# Building a Binder Strand by Strand: Worked Trials on a Mycobacterial Kinase

A glutamate stands out on this target's binding site: an acidic side chain on a strand whose neighbours are mostly nonpolar or uncharged. A binder that covers it has to answer its negative charge while also satisfying the greasy surface around it. The target is UDP-N-acetylglucosamine kinase from Mycobacteriales, and the binder is a 63-residue miniprotein. Nothing here was tested at the bench: the structures and the effects on binding are all output of a structure prediction model.

Target: MIDLGRSFIAETVFSHPSKLDLIRTAHRAGFTVVLHAMLIPEDLAVERVRHRVRAGGHDVPETKVRERHRRLWTPVTDAIALSDVATVYDNSRLRGPRIVARLSGGMTIGSPDWPAWAPEILRSRWPD

Starting binder: MKIRLIYSGPNAERPPDGGLDPETRKRFIEEAAKSLPPGTRGAAVIFFYPDDREVVRIYEVEN

Here is the predicted structure of the unmutated complex.
């Protein structure tokens, strides 16, 4: 039975380790934490920024985009481990997100199907 | 189910979409919010996107 009057949805980015505090705070408030995490390859992250710049958005150097992208996998891995339920998606495909891992209590349900470009920290923590 | 935006942080004018078109993103969020563990009384359903912008949006789930 779901108490929809208490539940909330948050959309955020993995730009900073402080996003783990969202999970911890939700647990302290008595919520079940359900995480959906999107993965994209580093080159695609760069392409998204370049497209945004061509459309008049704020410029960010490619090296900084790559650095930021690489840094997010440690907090993402921790967030997956802290969540009651997590689903990880490969969102590099034109057809939309594809599930590559399902986890409960930080433990995989079945075998993950990591793409070849998936960060090593994820693949070593939860081997396929 | 119905969801209502109750908080938008910095850069909220261009929310992270995870590379999804708006209709697919909305459907994905709505379907994900329904798929909760049995016995769940209240859920914090969190979508993390890999983006270089700091964005936060919070939605209330309406009965």
């Amino acid at each position: 039975m779901i108490d929809l009057g208490r539940s909330f949805i948050a959309e955020t980015v993995f730009s900073h380790p402080s996003k783990l505090d969202l999970i911890r705070t939700a647990h302290r408030a008595g919520f079940t934490v359900v995480l959906h995490a999107m993965l994209i390859p580093e080159d695609l992250a760069v392409e998204r920024v370049r497209h945004r710049v061509r459309a008049g958005g704020h410029d960010v150097p490619e090296t900084k985009v790559r650095e930021r992208h690489r840094r997010l996998w440690t907090p993402v891995t921790d967030a997956i481990a802290l969540s009651d339920v997590a689903t990880v998606y490969d969102n590099s495909r034109l057809r939309g997100p594809r599930i590559v891992a399902r986890l409960s209590g930080g433990m995989t349900i079945g075998s993950p199907d990591w793409p070849a470009w998936a960060p090593e920290i994820l693949r070593s923590r939860w081997p396929d | 189910m119905k969801i209502r935006l109750i908080y938008s942080g910095p850069n909220a004018e261009r929310p992270p979409d995870g590379g999804l078109d708006p209709e697919t993103r909305k459907r994905f969020i709505e379907e994900a919010a329904k798929s909760l563990p049995p016995g769940t009384r209240g859920a914090a359903v969190i979508f993390f996107y890999p983006d270089d912008r700091e964005v936060v949006r919070i939605y209330e789930v309406e009965n």

The glutamate is the target's Glu11. In the starting model, the binder's Arg25 and Arg57 form salt bridges with it, while Tyr49 and Tyr59 hydrogen-bond to it. The binder's second strand, residues 42 to 49, pairs through its backbone with two target strands, one running through Phe8, Ala10 and Thr12, the other through Thr32, Val34, His36 and Met38. Each trial below changes the template, which is the best design so far.

## Trial 1

The substitutions are leucine in place of Ala43 and asparagine in place of Tyr59. Ala43, on the second strand, makes backbone hydrogen bonds to the target's Ser7 and Phe8. Tyr59, on the third strand, packs on Ile9 and Glu11 and hydrogen-bonds to Glu11. Is this pair predicted to disrupt the binder's association with the target?

Result: Yes, association is predicted to be disrupted, and the template stays. Leu43 keeps the backbone bonds and adds packing on Thr32. Asn59 keeps only its backbone pairing with Ile9. The likely cost is the tyrosine's contact with Glu11, though the two changes are not separated.

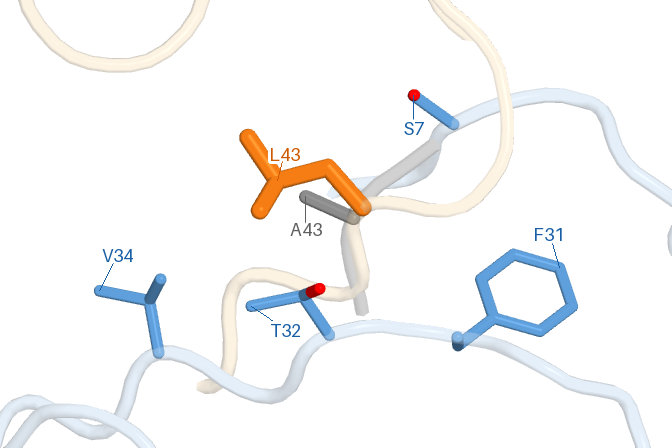
Leucine in place of Ala43, with the old side chain in gray, the new one in orange and the target's Ser7, Phe31, Thr32 and Val34 in blue. Only one of the repeated predictions is pictured each time, with dashes for its possible hydrogen bonds; the text goes by what most predictions agree on, which may be fewer bonds.

## Trial 2

The same position takes a different side chain, isoleucine in place of Ala43, and nothing else changes. The alanine offers the target little beyond its backbone bonds to Ser7 and Phe8. Is the isoleucine variant expected to bind the target worse?

Result: No, better, and it becomes the template. Ile43 now packs on Phe8, Phe31 and Val33, and its backbone pairs with Thr32 and Val34 instead of Phe8. The strand has slipped by one position against the target. A larger nonpolar side chain probably suits this nonpolar pocket, and here the gain belongs to one substitution.

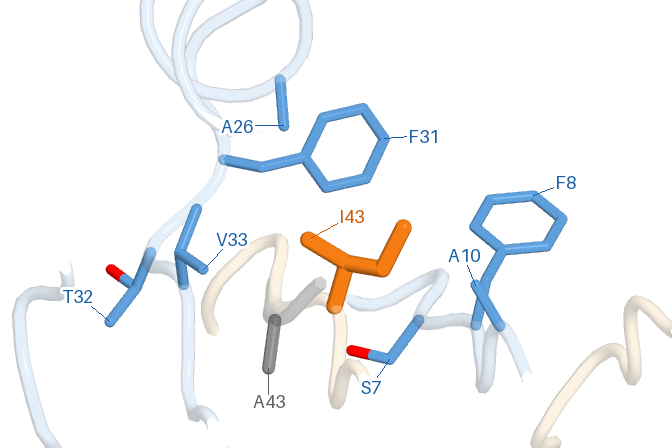
Isoleucine in place of Ala43, beside the target's Ser7, Phe8, Ala10, Ala26, Phe31, Thr32 and Val33.

## Trial 3

Three substitutions come together: alanine in place of Arg41, alanine in place of Gly42, and glutamine in place of Glu54. Arg41 hydrogen-bonds to the backbone of the target's Ala29 and packs on Phe31. Gly42 makes backbone bonds to Ser7 and Phe8. Glu54 forms a salt bridge with Lys19 and a hydrogen bond to Ser15. Could you be kind and say whether the binder is now predicted to attach better than before?

Result: No, it is predicted to attach far less well, and the template stays. Ala41 has no lasting contact, Ala42 pairs with Thr32 instead of Phe8, and the whole binder shifts. Gln54 still hydrogen-bonds to Lys19, but being neutral it cannot form the salt bridge. The three losses cannot be told apart.

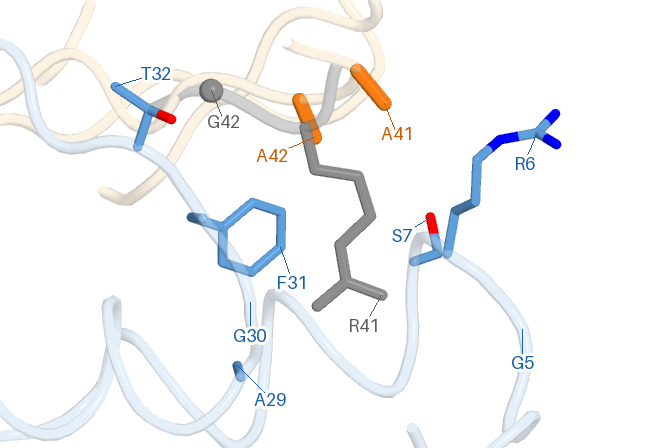
Alanines in place of Arg41 and Gly42, near the target's Gly5, Arg6, Ser7, Ala29, Gly30, Phe31 and Thr32.

## Trial 4

The substitutions are glycine in place of Leu36 and isoleucine in place of Val45. Leu36, in a loop, lightly brushes the target's Ser7, Phe8 and Val34. Val45, on the second strand, packs on Leu22 and Leu35 and pairs with Val34 and His36. Does the pair reduce the binder's predicted affinity for the target?

Result: Yes, the predicted affinity falls, and the template stays. Ile45 keeps every contact of the valine and adds Val33, so its contacts give no sign of harm. Gly36 has no side chain to offer and touches nothing steadily, which may be the cost, but the pair does not prove it.

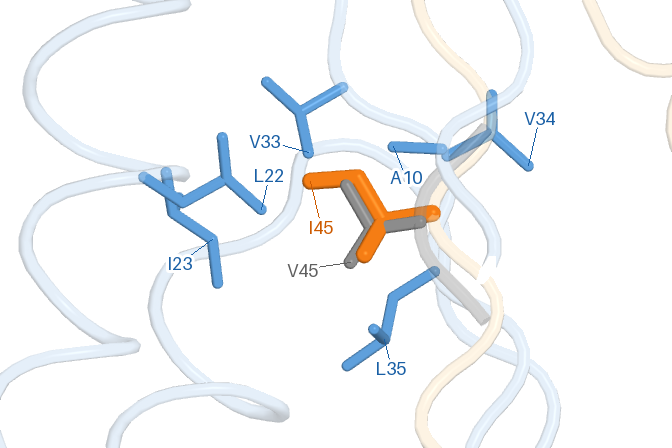
Isoleucine in place of Val45, with the target's Ala10, Leu22, Ile23, Val33, Val34 and Leu35.

## Trial 5

Now glutamine stands in place of Arg41 and valine in place of Tyr59. Arg41 still reaches the backbone of the target's Ala29 and packs on Phe31; Tyr59 still packs on Ile9 and Glu11 and hydrogen-bonds to Glu11. Is the combination predicted to disrupt association?

Result: Yes, association is predicted to be badly disrupted, and the template stays. Gln41 bonds to the backbone of Leu4 rather than Ala29 and keeps its packing on Phe31. Val59 packs on Ile9 alone. Valine has no polar group with which to answer Glu11, a plausible part of the loss.

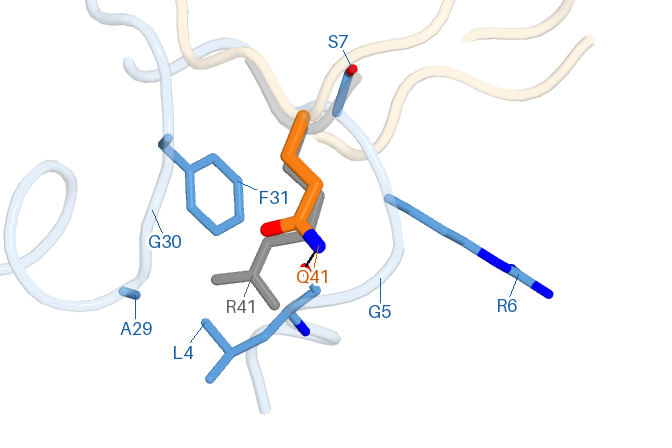
Glutamine in place of Arg41, near the target's Leu4, Gly5, Arg6, Ser7, Ala29, Gly30 and Phe31.

## Trial 6

The substitutions are aspartate in place of Leu36 and leucine in place of Phe47. Leu36 makes only its light contacts. Phe47, on the second strand, packs on the target's Thr12, Phe14, Lys19, Leu22 and Leu35, and its backbone pairs with His36 and Met38. Is this variant expected to bind the target worse?

Result: Yes, far worse, and the template stays. Leu47 merely grazes Thr12 and His36, and the backbone pairing there is gone. Asp36 has no steady contact. Leucine is smaller than phenylalanine and not aromatic, so it probably fills this site poorly, though the aspartate may share the blame.

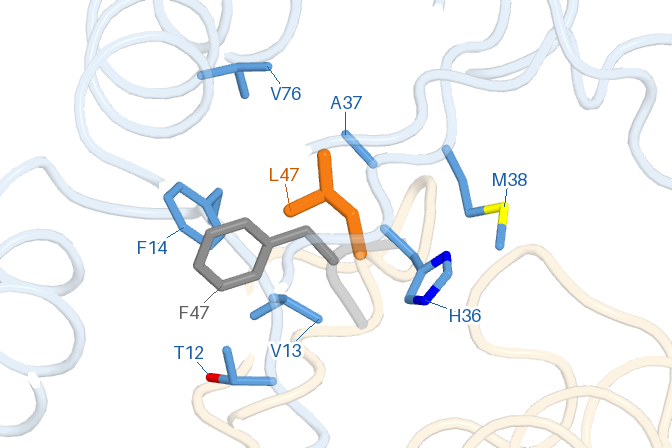
Leucine in place of Phe47, with the target's Thr12, Val13, Phe14, His36, Ala37, Met38 and Val76.

## Trial 7

Isoleucine in place of Val45 returns, this time with tyrosine in place of Phe48. Val45 packs on the target's Leu22 and Leu35. Phe48 packs on Glu11 and Met38, and its backbone pairs with Thr12 and Phe14. Could you be kind and say whether the binder is predicted to attach better than before?

Result: Yes, it is predicted to attach better, and this pair becomes the template. Ile45 again adds Val33. Tyr48 keeps the phenylalanine's contacts, packs on Val13 as well, and hydrogen-bonds to Glu11. The tyrosine's hydroxyl likely helps beside that acidic residue, but the isoleucine may contribute too.

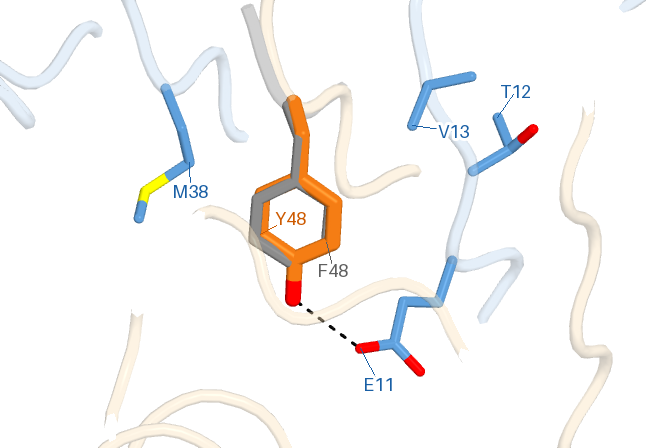
Tyrosine in place of Phe48, with the target's Glu11, Thr12, Val13 and Met38.

## Trial 8

Three substitutions fall on the second strand: threonine in place of Gly42, alanine in place of Ile43, and leucine in place of Tyr49. Gly42 bonds through its backbone to the target's Ser7 and Phe8. Ile43 packs on Phe8, Phe31 and Val33. Tyr49 packs on Leu39, His69, Leu72, Trp73 and Val76 and hydrogen-bonds to the backbone of His69 and Trp73. Does the trio reduce predicted affinity?

Result: Yes, it is predicted to reduce it, and the template stays. Thr42 keeps the backbone bonds and packs on Val34. Ala43 loses Val33, and Leu49 loses Leu72, Val76 and both side-chain hydrogen bonds. Less nonpolar contact is a likely reason, but no single change can be blamed.

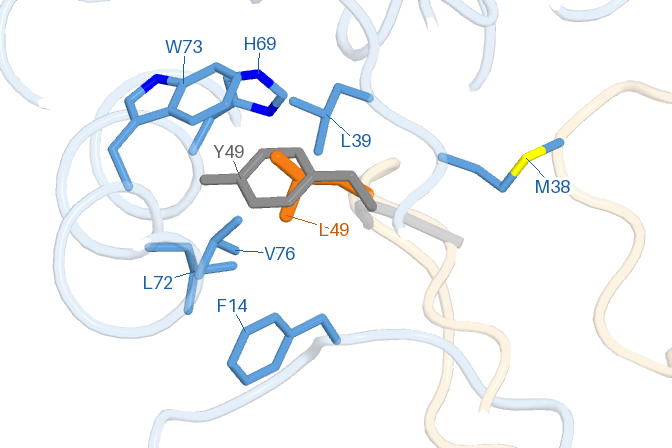
Leucine in place of Tyr49, with the target's Phe14, Met38, Leu39, His69, Leu72, Trp73 and Val76.

## Trial 9

The substitutions are threonine in place of Ile45, glutamate in place of Asp51, and aspartate in place of Arg53. Ile45 packs on the target's Leu22, Val33 and Leu35. Asp51 lies lightly against Arg52, and Arg53 sits close to that same arginine, like charge facing like. Is the trio predicted to disrupt association?

Result: Yes, severely, and the template stays. The binder shifts: Thr45 now pairs with Phe8 and Ala10 and packs on Ile9. Glu51 packs on Val13, while Asp53 gains only faint contacts despite its favourable charge. Threonine is more polar than isoleucine, so it probably suits the nonpolar pocket less well.

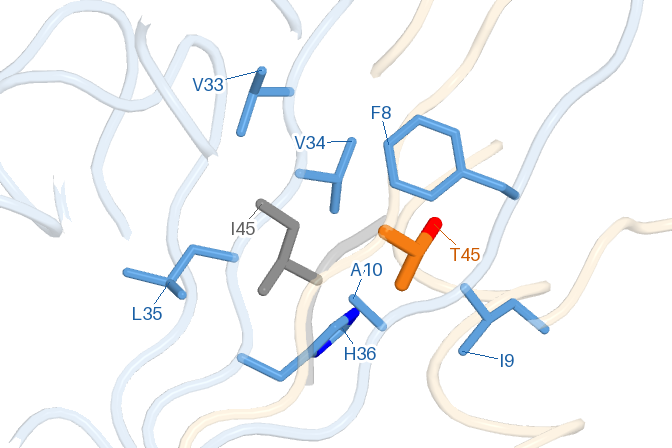
Threonine in place of Ile45, with the target's Phe8, Ile9, Ala10, Val33, Val34, Leu35 and His36.

## Trial 10

Arginine stands in place of Pro16 and histidine in place of Ala32. Pro16, in a loop, packs on the target's Glu11. Ala32, on the first helix, just grazes His36. Is this variant expected to bind the target worse?

Result: Yes, far worse, and the template stays. His32 gains hydrogen bonds to His36 and Tyr89, yet Arg16 finds no steady partner. Gly18 also loses its backbone bond to Arg48, and Leu20 its packing on Met38. These contacts do not fully explain so large a drop.

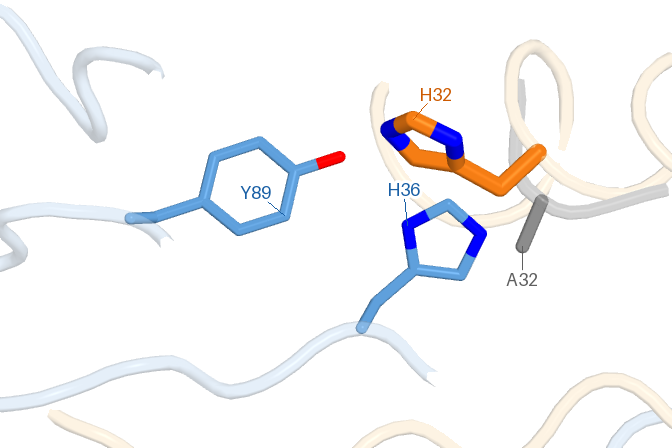
Histidine in place of Ala32, with the target's His36 and Tyr89.

## Trial 11

The substitutions are serine in place of Pro50, alanine in place of Val55, and methionine in place of Val56. Pro50 has only light contacts, among them the target's His69 and Leu72. Val55 bonds to Thr12 through its backbone, and Val56 lightly touches Glu11, Thr12 and Lys19. Could you be kind and say whether the binder is predicted to attach better than before?

Result: Yes, it is predicted to attach better, and the trio becomes the template. Ser50 hydrogen-bonds to His69, Met56 packs on Thr12, and Ala55 keeps the backbone bond. A polar serine beside His69 is a reasonable source of the gain, but the three are not separated.

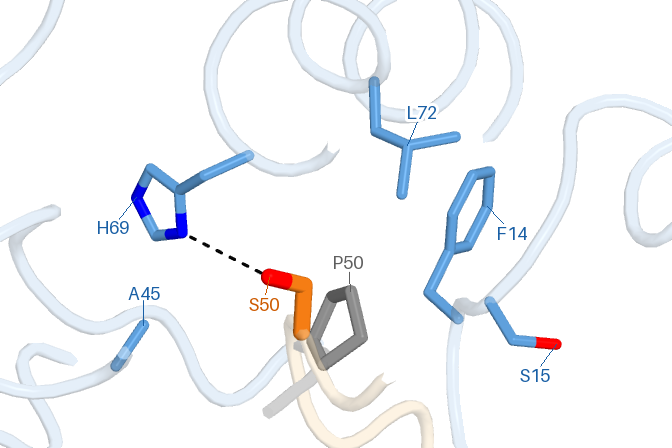
Serine in place of Pro50, with the target's Phe14, Ser15, Ala45, His69 and Leu72.

## Trial 12

Leucine in place of Tyr49 is now tried alone. The tyrosine packs on the target's Phe14, Leu39, His69, Leu72, Trp73 and Val76, and bonds to the backbone of His69 and Trp73. Does the change reduce predicted affinity?

Result: No, it leaves it about as it is, and the template stays. Leu49 keeps Leu39, His69, Leu72 and Trp73 but loses the rest of the packing and both side-chain bonds. Its nonpolar character probably preserves enough of the contact.

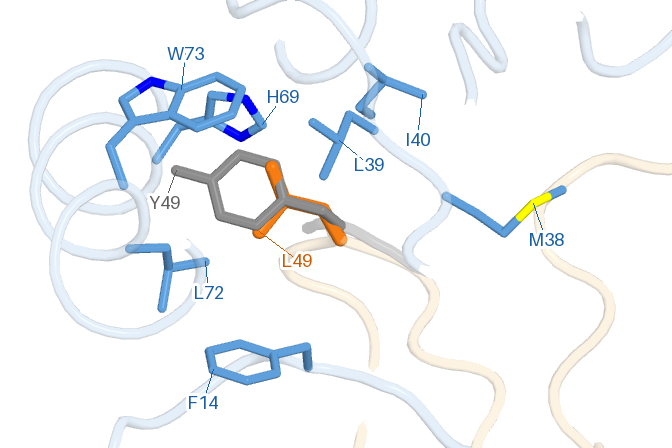
Leucine in place of Tyr49, with the target's Phe14, Met38, Leu39, Ile40, His69, Leu72 and Trp73.

## Trial 13

Isoleucine in place of Ala32 joins alanine in place of Ile43. Ala32 only grazes the target's Ile9 and His36; Ile43 packs on Phe8, Phe31 and Val33. Is the pair predicted to disrupt association?

Result: No, association is predicted to be almost unaffected, and the template stays. Ile32 packs firmly on Ile9 and His36. Ala43 gives up Val33 but keeps its pairing with Thr32 and Val34. The larger side chain at 32 may offset the smaller one at 43.

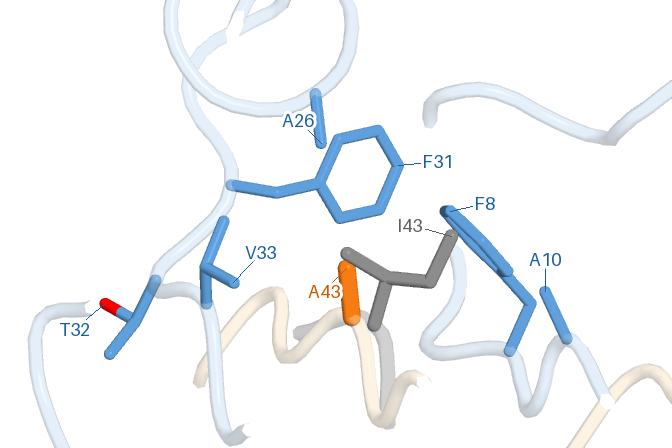
Alanine in place of Ile43, with the target's Phe8, Ala10, Ala26, Phe31, Thr32 and Val33.

## Trial 14

The substitutions are glutamine in place of Gly18 and phenylalanine in place of Leu36. Gly18 makes backbone hydrogen bonds to the target's Arg48 and Asn91, and Leu36 packs on Ser7. Is this variant expected to bind the target worse?

Result: Yes, worse, and the template stays. Both new residues keep the old contacts, so the loss is not explained at either site. Elsewhere, Ser35 loses its hydrogen bond to His36, and Tyr49 its backbone pairing with Met38.

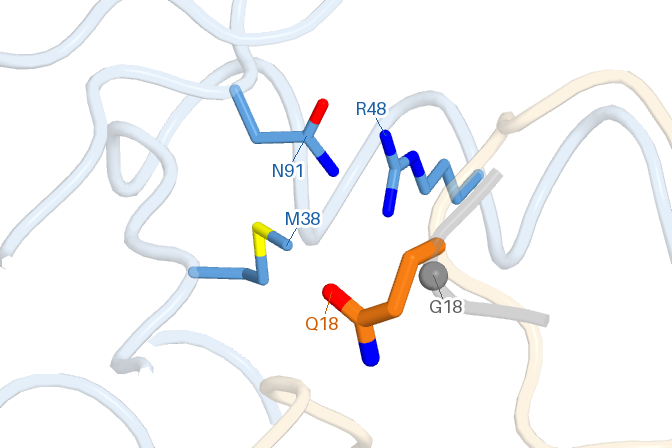
Glutamine in place of Gly18, with the target's Met38, Arg48 and Asn91.

## Trial 15

Alanine in place of Ile43 is combined with leucine in place of Tyr49. The isoleucine packs on the target's Phe8, Phe31 and Val33, the tyrosine on the surface around His69 and Trp73. Could you be kind and say whether the binder is predicted to attach better than before?

Result: No, about as before, and the template stays. Ala43 keeps its strand pairing and its packing on Phe8 and Phe31. Leu49 keeps the nonpolar core of its site, which may be why little changes.

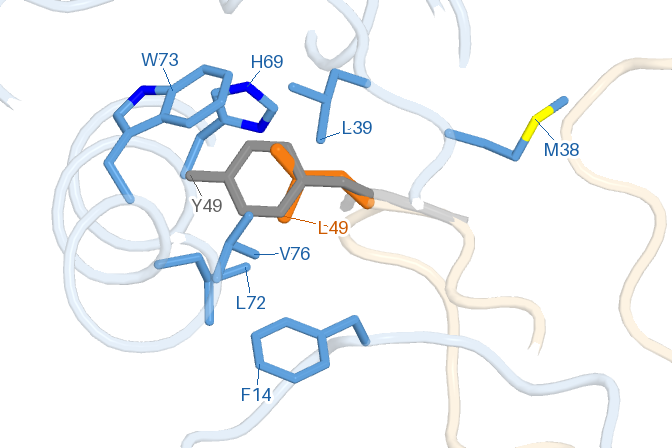
Leucine in place of Tyr49, with the target's Phe14, Met38, Leu39, His69, Leu72, Trp73 and Val76.

## Trial 16

Alanine in place of Ile43 now stands alone. The isoleucine packs on the target's Phe8, Phe31 and Val33 and pairs with Thr32 and Val34. Does its loss reduce predicted affinity?

Result: Yes, by a large margin, and the template stays. Ala43 returns to backbone bonds with Ser7 and Phe8, the pairing seen in the starting model, and its side-chain packing vanishes. The smaller side chain probably holds the strand's alignment less securely. Why the same change costs so little in Trials 13 and 15 remains unclear.

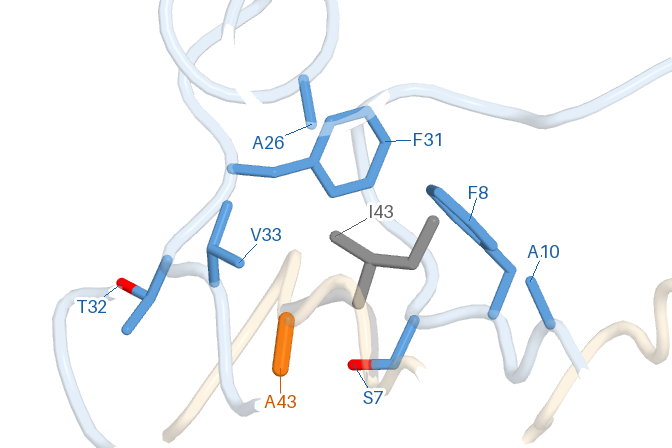
Alanine in place of Ile43, with the target's Ser7, Phe8, Ala10, Ala26, Phe31, Thr32 and Val33.

## The design that remains

The best design overall is the template set in Trial 11. It carries Ile43, Ile45, Tyr48, Ser50, Ala55 and Met56, and is predicted to bind far better than the starting design.

Final binder: MKIRLIYSGPNAERPPDGGLDPETRKRFIEEAAKSLPPGTRGIAIIFYYSDDREAMRIYEVEN

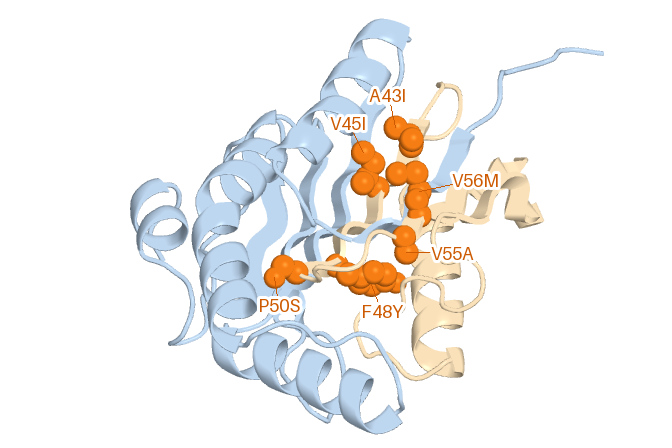
The whole final complex, target in pale blue and binder in pale orange, with side chains that differ from the start as orange spheres.

## What this target wants from a binder

The predictions favor a binder strand that pairs with both target strands and stays in the right alignment. Position 43 matters most clearly: isoleucine gains on its own, and alanine on its own loses heavily, though alanine is tolerated in two combinations. Position 45 favors a nonpolar, branched side chain against Leu22, Val33 and Leu35; threonine there appears only in a failing trio. Position 47 seems to want phenylalanine's bulk, since leucine fails, though alongside another change.

Glu11 calls for partners that are positively charged or can donate a hydrogen bond. Arg25 answers it with a salt bridge, and Tyr48 and Tyr59 with hydrogen bonds. Asparagine and valine at 59 both accompany losses, never alone. Position 49, facing His69, Leu72 and Trp73, accepts tyrosine or leucine about equally, while a small polar serine at 50 suits His69, with its share of the gain unproven.

Around the edges, the evidence is softer. Keeping Arg41, Gly42 and Glu54 is the cautious choice, the last for its salt bridge with Lys19. Leu36 is also best kept, since glycine, aspartate and phenylalanine there all sit in losing combinations, as do the changes to Pro16 and Gly18. What to avoid is a polar side chain in the nonpolar pocket, a charge without a partner, and any change that lets the central strand slip.